# A nanobody at the surface of a DUF2442 protein

The target is a bacterial DUF2442 domain-containing protein: MKIIEKYQEEIQDLAIKSAHYIGDFAIRISFSDGAEKLVDFKPFLNANNHPEIKKYEKEENFKQFKIMNGNLDWNDFELCFPFEDLYHNTILHEESSAIS

The starting nanobody, numbered sequentially rather than by an antibody scheme: QVQLQESGGGLVQPGGSLRLSCAASGRIYSSDLMSWFRQAPGKEREFVATAAWSGGRTFYADSVQGRFTVSRDNAKNTVYLQMNSLKPEDTAVYYCAINRYGRFSEFVAYWGQGTQVTVSS

Here is the predicted structure of the unmutated complex.
């Protein structure tokens, strides 16, 4: 069994139960296993130059996220993040920064 | 590292149907987006459809909504694009992709090699 496949199986039973915007592009995320993570999205947004993503540098647009199928979603997959990166609080890790 | 291999392309008559397959090897996160893009001669590569690997949500470009369907077989690490009511303007190289930050081509982490679909009488 590959370790990557093991992590994928462990996480696929988990879900985001709630998410609260706390300001300055940070969201407090509560997971179904009781974990809570404070995730800072500002570095990702600042590093991304795509015109359709730049609008999320405005708080009023960034705050409009939804929880869909247990993960965060902005506007029908326009912006989303790997669940594993949210759960491990690693959205700026090597794999999550492939765009920059 | 993920590798993607498309199959199922070919020549089909207008109004016909074709099913593309994309087999993935390597790590697939449950929240990965399994996407299809296409590129017609002389045009930019364009989004066709996407499905979350887990959870069943899909999203389609307006030009294919109601005619194309994405589905998955997680046991085979394979995603499918069922293309019905094909038109000559659907002629393109179709690419399978994994997106990790959203459905735009700039968020593609891995591309397949592409498979040719030609709709012609």
């Amino acid at each position: 069994m590959k370790i990557i496949e093991k992590y994928q199986e462990e996480i696929q039973d988990l879900a985001i139960k709630s998410a609260h915007y706390i300001g300055d592009f940070a969201i407090r995320i509560s997971f179904s296993d009781g974990a809570e993570k404070l995730v800072d999205f500002k570095p990702f947004l600042n590093a991304n130059n795509h015109p359709e993503i730049k609008k999320y540098e405005k708080e009023e647009n960034f705050k409009q996220f939804k929880i869909m199928n247990g993960n965060l979603d902005w506007n029908d997959f326009e912006l989303c993040f790997p669940f594993e990166d949210l759960y491990h609080n690693t959205i700026l890790h090597e794999e999550s920064s492939a765009i920059s | 590292q993920v590798q993607l291999q498309e199959s199922g392309g070919g020549l089909v008559q207008p109004g016909g149907s074709l099913r593309l397959s994309c087999a993935a090897s390597g790590r697939i996160y449950s929240s990965d987006l399994m996407s299809w893009f296409r590129q017609a001669p002389g045009k930019e590569r364009e989004f066709v459809a996407t499905a979350a690997w887990s959870g069943g949500r899909t999203f389609y470009a307006d030009s294919v909504q109601g005619r194309f369907t994405v589905s998955r077989d997680n046991a085979k690490n394979t995603v499918y694009l069922q293309m019905n009511s094909l038109k000559p303007e659907d002629t393109a190289v179709y690419y399978c992709a994994i997106n990790r930050y959203g459905r735009f081509s700039e968020f593609v982490a891995y591309w397949g090699q592409g498979t040719q679909v030609t709709v012609s009488s």

All structures and binding changes described here are computer predictions, not laboratory measurements.

## CDR3 and the target's Asp76–Glu78 loop

The first trial makes two swaps in the nanobody, Ala52→Ile in CDR2 and Arg103→Tyr in CDR3. Both original residues rest against target Phe77, and Arg103 also hydrogen-bonds to the backbone of target Asp76 and Phe77. In silico, affinity falls far below that of the parent sequence, the best design so far. No reliable pose emerges. Bulkier branching or a rigid ring could crowd Phe77, but the swaps cannot be judged separately.

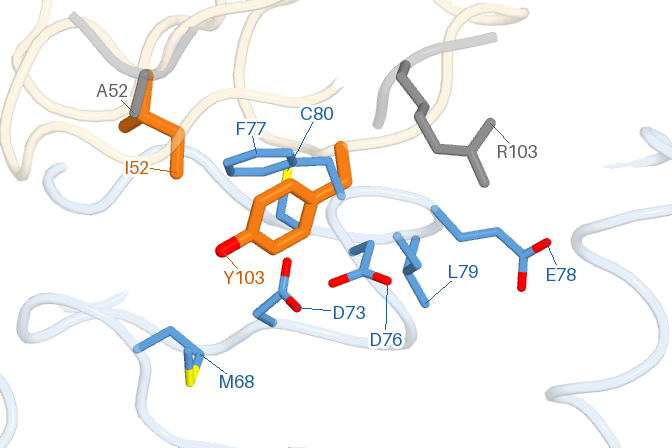
Ala52→Ile and Arg103→Tyr on the parent's pose near target Asp76, Phe77 and Glu78, with old side chains gray, new ones orange and target residues blue. Here and below, any dashes link polar atoms that lie close in one sampled model; some don't hold up in repeat predictions, and the text doesn't count them.

Next, Arg103→Ile is paired with Arg27→Gln, at a CDR1 position with no lasting target contact. Their predicted effect is to reduce binding. Gln27 stays unengaged, and nanobody Tyr29 picks up target Tyr7. Ile103 keeps its packing and backbone bond with target Phe77 but loses the bond to Asp76, a plausible cost, although Gln27 may contribute.

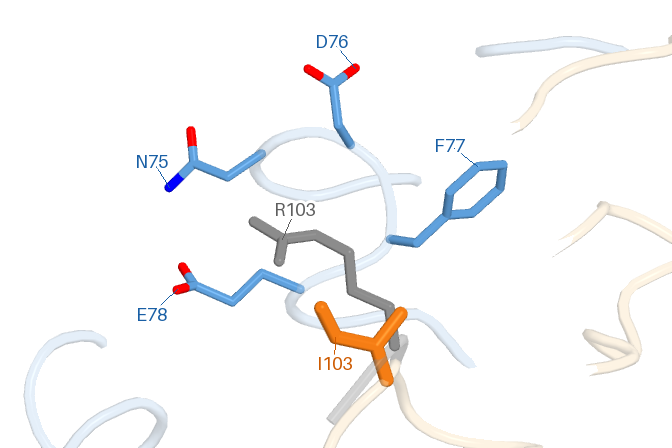
Arg103→Ile beside target Asp76, Phe77 and Glu78.

Phe104→Tyr and Glu106→Phe both alter CDR3. Phe104 lies against target His50, Glu52, Ile53 and Glu78, while Glu106 touches and hydrogen-bonds to His50. The modelled comparison favors the variant, which becomes the parent sequence. Tyr104 leaves His50 and gains a hydrogen bond to Glu78, and Phe106 covers His50, Glu52 and Ile53. Nanobody Phe107 trades target Asn48 for Leu79. The added hydroxyl and the broader nonpolar cover could both help.

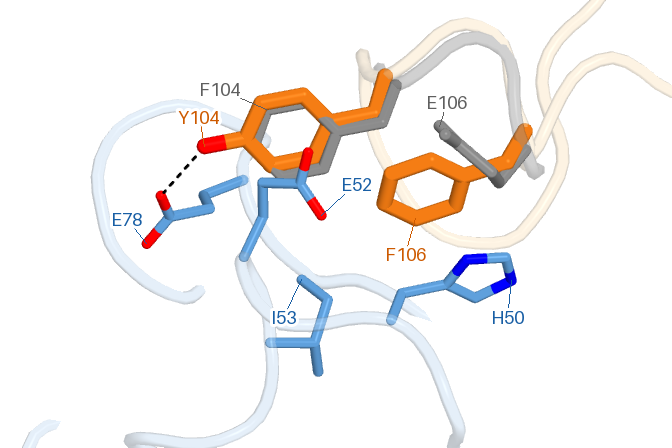
Phe104→Tyr and Glu106→Phe among target His50, Glu52, Ile53 and Glu78.

## The CDR1 rim and the surroundings of target Phe77

Tyr29→Arg replaces a CDR1 residue that only grazes target Glu84. The binder with this swap is predicted to match the parent sequence, which stays. Arg29 touches and hydrogen-bonds to target Gln8, and nanobody Ser31 gains a bond to Glu84. Such rim contacts may add little because water already satisfies these polar groups.

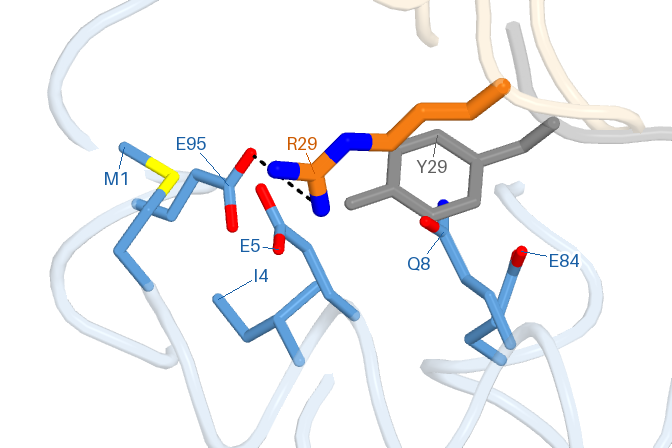
Tyr29→Arg near target Glu5, Gln8 and Glu84.

Ala52→Gly and Arg103→Ser shorten two nanobody residues that meet target Phe77; Arg103 now touches Glu78 too. Computed affinity declines sharply, and no dependable complex forms. With both larger and smaller pairs faring poorly, this site probably needs a close fit, though either position could be responsible.

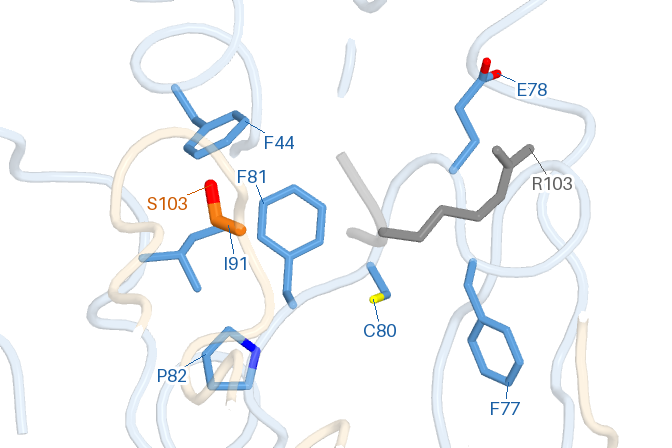
Arg103→Ser on the parent's pose, with target Phe77, Glu78 and Cys80.

The following trial combines Arg57→Tyr with Gly102→Arg. In CDR2, Arg57 forms salt bridges with target Asp73 and Asp76 and contacts Met68, Asn69 and Phe77. In CDR3, Gly102 skims the target from Phe77 to Cys80. The expected result is much weaker binding, without a credible pose. A glycine so close to the target may leave no room for arginine, but Tyr57 could also matter.

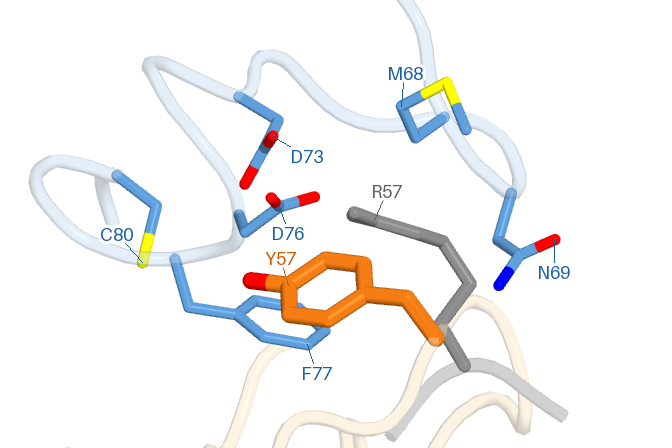
Arg57→Tyr on the parent's pose, near target Asp73, Asp76 and Phe77.

Ser31→Asp and Phe106→Met act on separate patches. Ser31, in CDR1, sits against target Pro82 and Phe83 and bonds to the Phe83 backbone, while Phe106 covers the His50 patch. The prediction comes out far worse than for the parent sequence and offers no trustworthy structure. Placing a negative charge near target Glu84 and removing a flat ring are both possible causes.

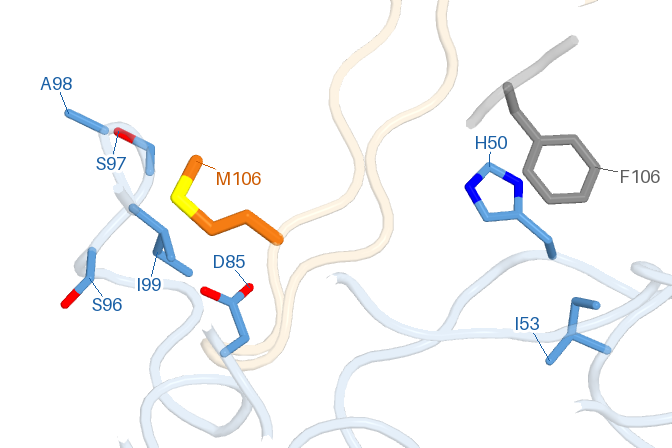
Phe106→Met on the parent's pose, with target His50 and Ile53.

Leu33→Val shortens a CDR1 side chain that reaches target Phe77 and Cys80. The binder with Val33 is predicted to underperform the parent sequence badly. Valine makes no lasting contact, and the pose shifts. Nanobody Ala52 and Arg57 leave Phe77, and Ser31 loses its bond to target Phe83, although Arg103 finds the backbone of target Asn75. Leucine's extra reach apparently helps seat the whole interface.

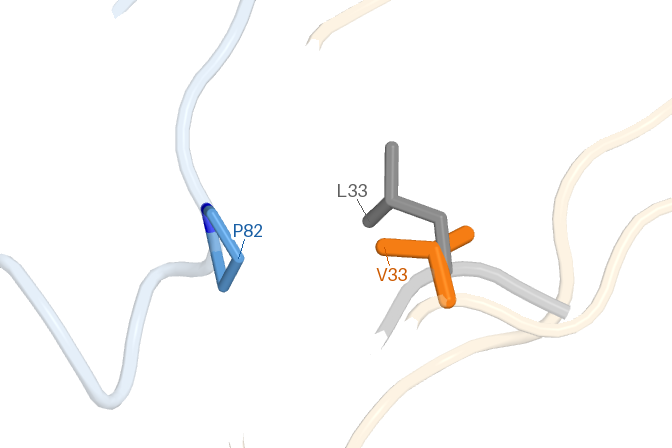
Leu33→Val near target Pro82, with the old binder laid onto the new pose.

Arg57→Tyr now appears alone, at the nanobody residue that pairs with target Asp73 and Asp76. In silico, affinity declines relative to the parent sequence. Tyr57 hydrogen-bonds to Asp76 and touches Phe77, and nanobody Gly55 bonds to target Asn69. However, nanobody Thr50 and Phe59 lose Phe77, and Leu33 loses target Cys80. The ring seems to disturb its neighbours' packing. This smaller drop also suggests that Gly102→Arg added harm earlier.

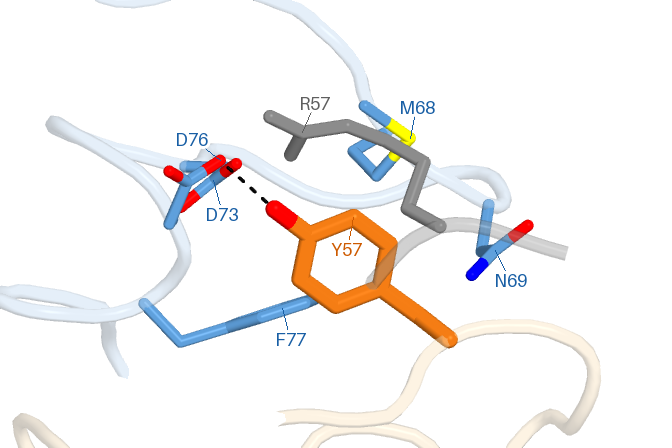
Arg57→Tyr beside target Met68, Asn69, Asp73, Asp76 and Phe77.

## Nanobody Tyr101 and the CDR2 flank

Tyr101→Lys changes a CDR3 residue that nestles against target Phe44, Phe81 and Pro82 while its backbone bonds to that of Cys80. The swap is predicted to reduce binding greatly, and no convincing pose remains. A flexible, charged lysine is probably a poor substitute for a ring in this nonpolar cluster.

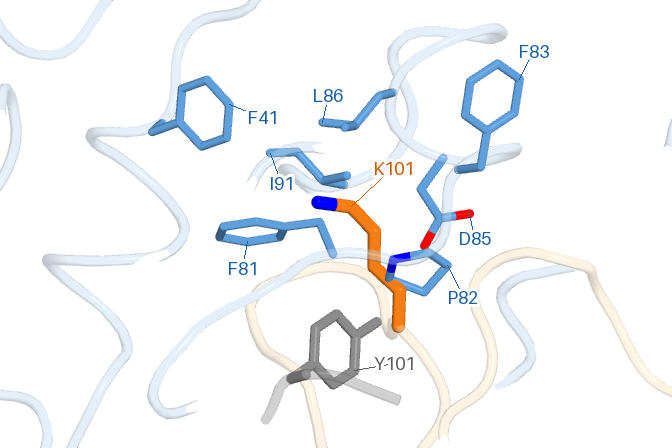
Tyr101→Lys on the parent's pose, near target Phe81, Pro82 and Phe83.

Ser54→Pro and Phe59→His both lie in CDR2. Ser54 brushes target Asn69, and Phe59 leans on Asp76 and Phe77. The modelled outcome is about equivalent, so the parent sequence stays. Pro54 makes a backbone hydrogen bond to Asn69, and His59 keeps the old packing while bonding to Asp76. Nanobody Phe106 loses target Ile53. Histidine seems an adequate ring here, though small gains and losses may cancel.

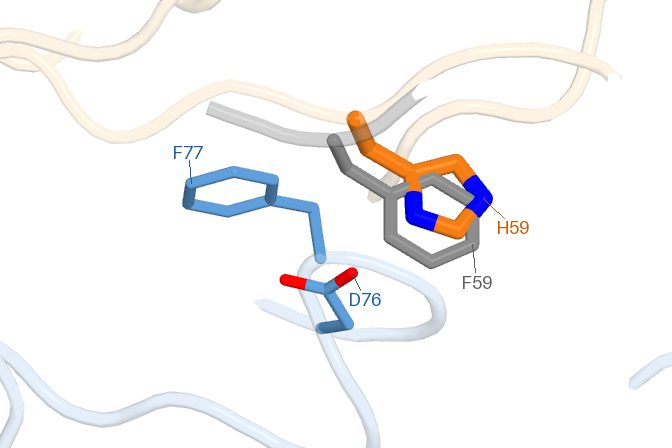
Phe59→His against target Asp76 and Phe77.

Ser30→Asn, at a CDR1 position with no steady contact, accompanies Arg57→Gly, at the residue bridging target Asp73 and Asp76. This binder is predicted to outbind the parent sequence and takes its place. Asn30 remains unengaged, and Gly57 only grazes target Phe77. The contacts do not explain the gain, and neither swap can claim it alone. The salt bridges appear dispensable, which fits the idea that Tyr57 suffers from its bulk.

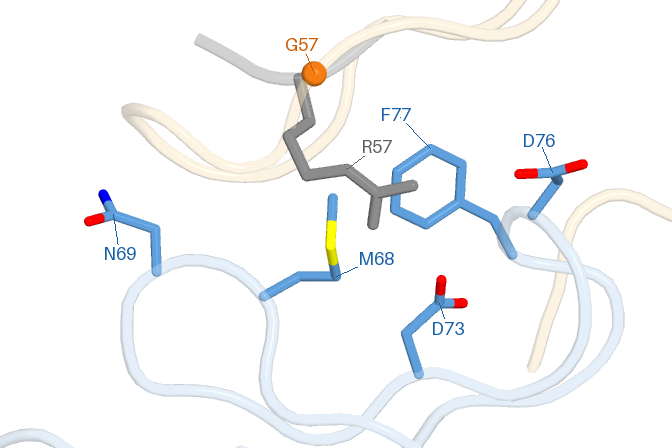
Arg57→Gly near target Asp73, Asp76 and Phe77.

## Around target His50, Asn69 and Phe77

Arg103→Lys and Phe106→Glu revisit CDR3, where Arg103 holds the target's Asp76–Glu78 stretch and Phe106 covers His50, Glu52 and Ile53. Computed affinity falls steeply. Lys103 retains its contacts with Phe77 and Glu78 but misses the Asp76 backbone. Glu106 touches and bonds to His50 only, which nanobody Tyr104 now contacts as well. Both the lost bond and the reduced cover may count.

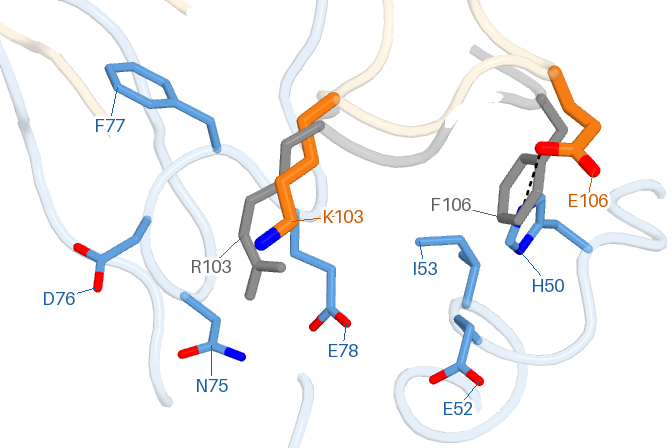
Arg103→Lys and Phe106→Glu with target His50, Glu52, Ile53 and Asp76 to Glu78.

Phe106→Glu is then tried alone, removing the same ring from the His50 patch. Its predicted effect is to weaken binding, though less than the double swap. The pose shifts, and Glu106 again engages only target His50. Its hydrogen bond apparently cannot replace packing on Ile53, and nearby Glu52 may repel it. The comparison also implies a separate cost for Lys103, perhaps because lysine lacks the reach and multiple donors of arginine's guanidinium group.

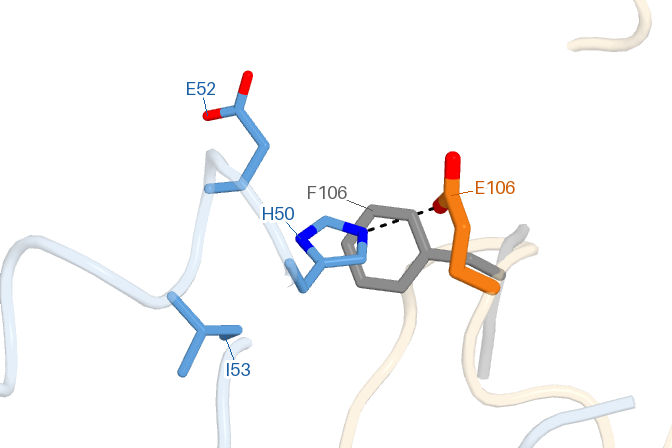
Phe106→Glu facing target His50, Glu52 and Ile53.

Gly55→Asp adds a side chain where CDR2 lightly meets target Asn69. The calculation puts the variant level with the parent sequence, which is retained. Asp55 makes the same faint contact, while nanobody Asn30 bonds to the backbone of target Gln12. The new carboxylate probably stays mostly in water.

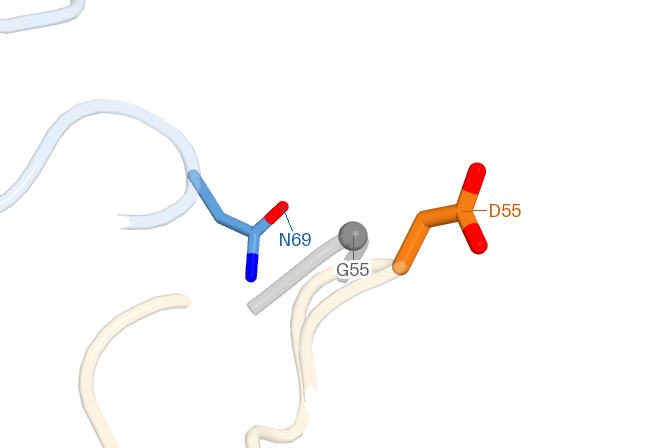
Gly55→Asp beside target Asn69.

Thr50→Ser is combined with Arg103→Ser. In CDR2, Thr50 now only skims target Phe77, whereas Arg103 both packs and bonds there. This binder is expected to fall far short of the parent sequence, and its placement is unresolved. Ser103 is the likelier cause, since every variant lacking that arginine has lost ground, but it is never tested alone.

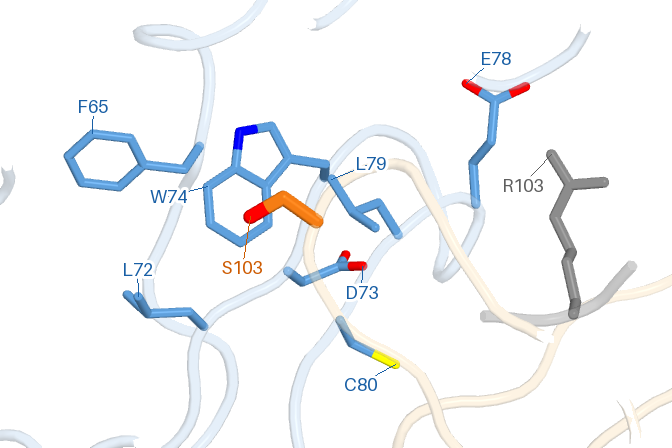
Arg103→Ser on the parent's pose, near target Asp73, Glu78, Leu79 and Cys80.

## CDR1 beside target Pro82

Asp32→Asn neutralizes a CDR1 residue with no persistent target contact. In silico, affinity improves, and the variant becomes the parent sequence. Asn32 just reaches target Pro82. Nanobody Ser31 gains a hydrogen bond to target Glu84, and Tyr101 gains one to the backbone of target Leu92. Removing a negative charge may let the loop settle against this acidic target.

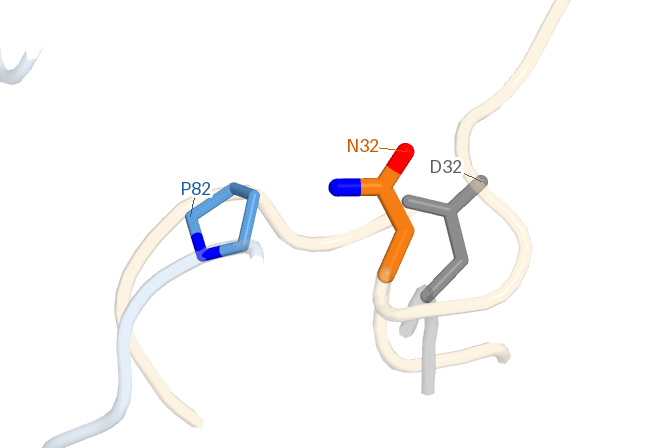
Asp32→Asn near target Pro82.

Ser31→Asp is next paired with Phe106→Ala. Ser31 touches target Pro82 and Phe83 and bonds to Phe83 and Glu84, while Phe106 spans the His50 patch. Together they are predicted to reduce binding. Asp31 loses only the Glu84 bond, and Ala106 reaches only His50. Nanobody Tyr101 lets go of target Leu92, and Tyr104 of target Ile53. Charge repulsion and lost packing could both contribute. The contacts do not explain why this pair fares less badly than Asp31 with Met106.

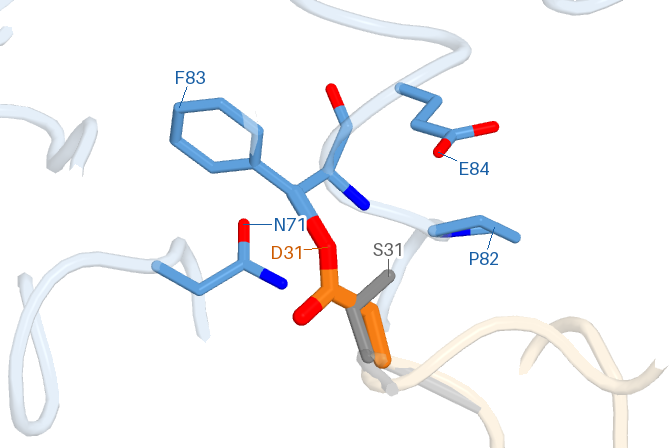
Ser31→Asp beside target Pro82, Phe83 and Glu84.

Ser31→Ile puts a nonpolar side chain at that same hydrogen-bonding position. The modelled result is about equal to the parent sequence, which stays. Ile31 makes no stable contact, nanobody Asn32 settles against target Pro82, and Tyr29 leaves target Glu84. Serine's bonds therefore seem optional, perhaps because Asn32 compensates.

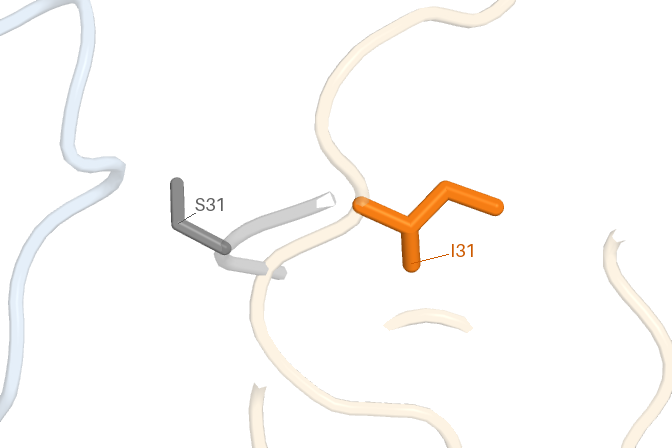
Ser31→Ile, with the old binder laid onto the new pose.

## What the target wants from a binder

The best design carries Ser30→Asn, Asp32→Asn, Arg57→Gly, Phe104→Tyr and Glu106→Phe. It is predicted to bind far better than the starting nanobody, with a confidently modelled interface.

Its sequence is: QVQLQESGGGLVQPGGSLRLSCAASGRIYNSNLMSWFRQAPGKEREFVATAAWSGGGTFYADSVQGRFTVSRDNAKNTVYLQMNSLKPEDTAVYYCAINRYGRYSFFVAYWGQGTQVTVSS

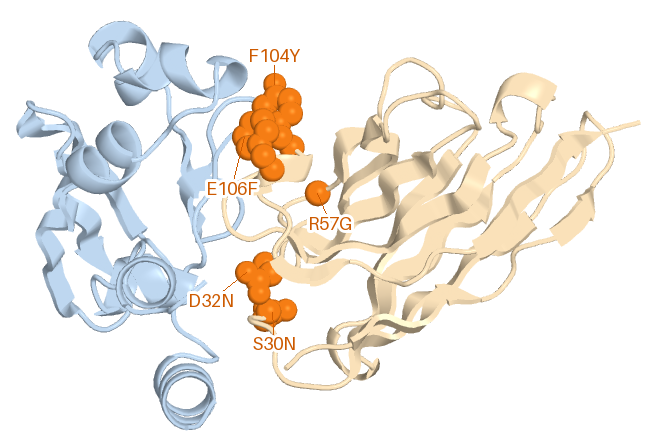
The final complex, with the target pale blue, the nanobody pale orange and side chains that differ from the start as orange spheres.

The predictions favor close packing along the target's Phe77–Pro82 stretch. Nanobody Leu33 supplies the nonpolar reach to Phe77 and Cys80, with Ala52, Trp53 and Phe59 also surrounding Phe77. Tyr101 supplies a ring for target Phe44, Phe81 and Pro82. Arginine is favored at nanobody position 103, where it bonds to the target's Asp76 backbone, although its replacements all came with a second swap.

At the target's His50–Ile53 patch, the predictions favor aromatic cover from nanobody Phe106, beside a Tyr104 that bonds to target Glu78. They also prefer neutral asparagine to aspartate at nanobody position 32. Positions 29, 31, 54, 55 and 59 tolerate some change, and position 57 can do without its salt bridges.

The swaps that the predictions discourage are shortening Leu33, putting lysine at 101, glutamate at 106 or tyrosine at 57, and replacing Arg103. With less certainty, they also argue against resizing Ala52, enlarging Gly102 and placing aspartate at 31.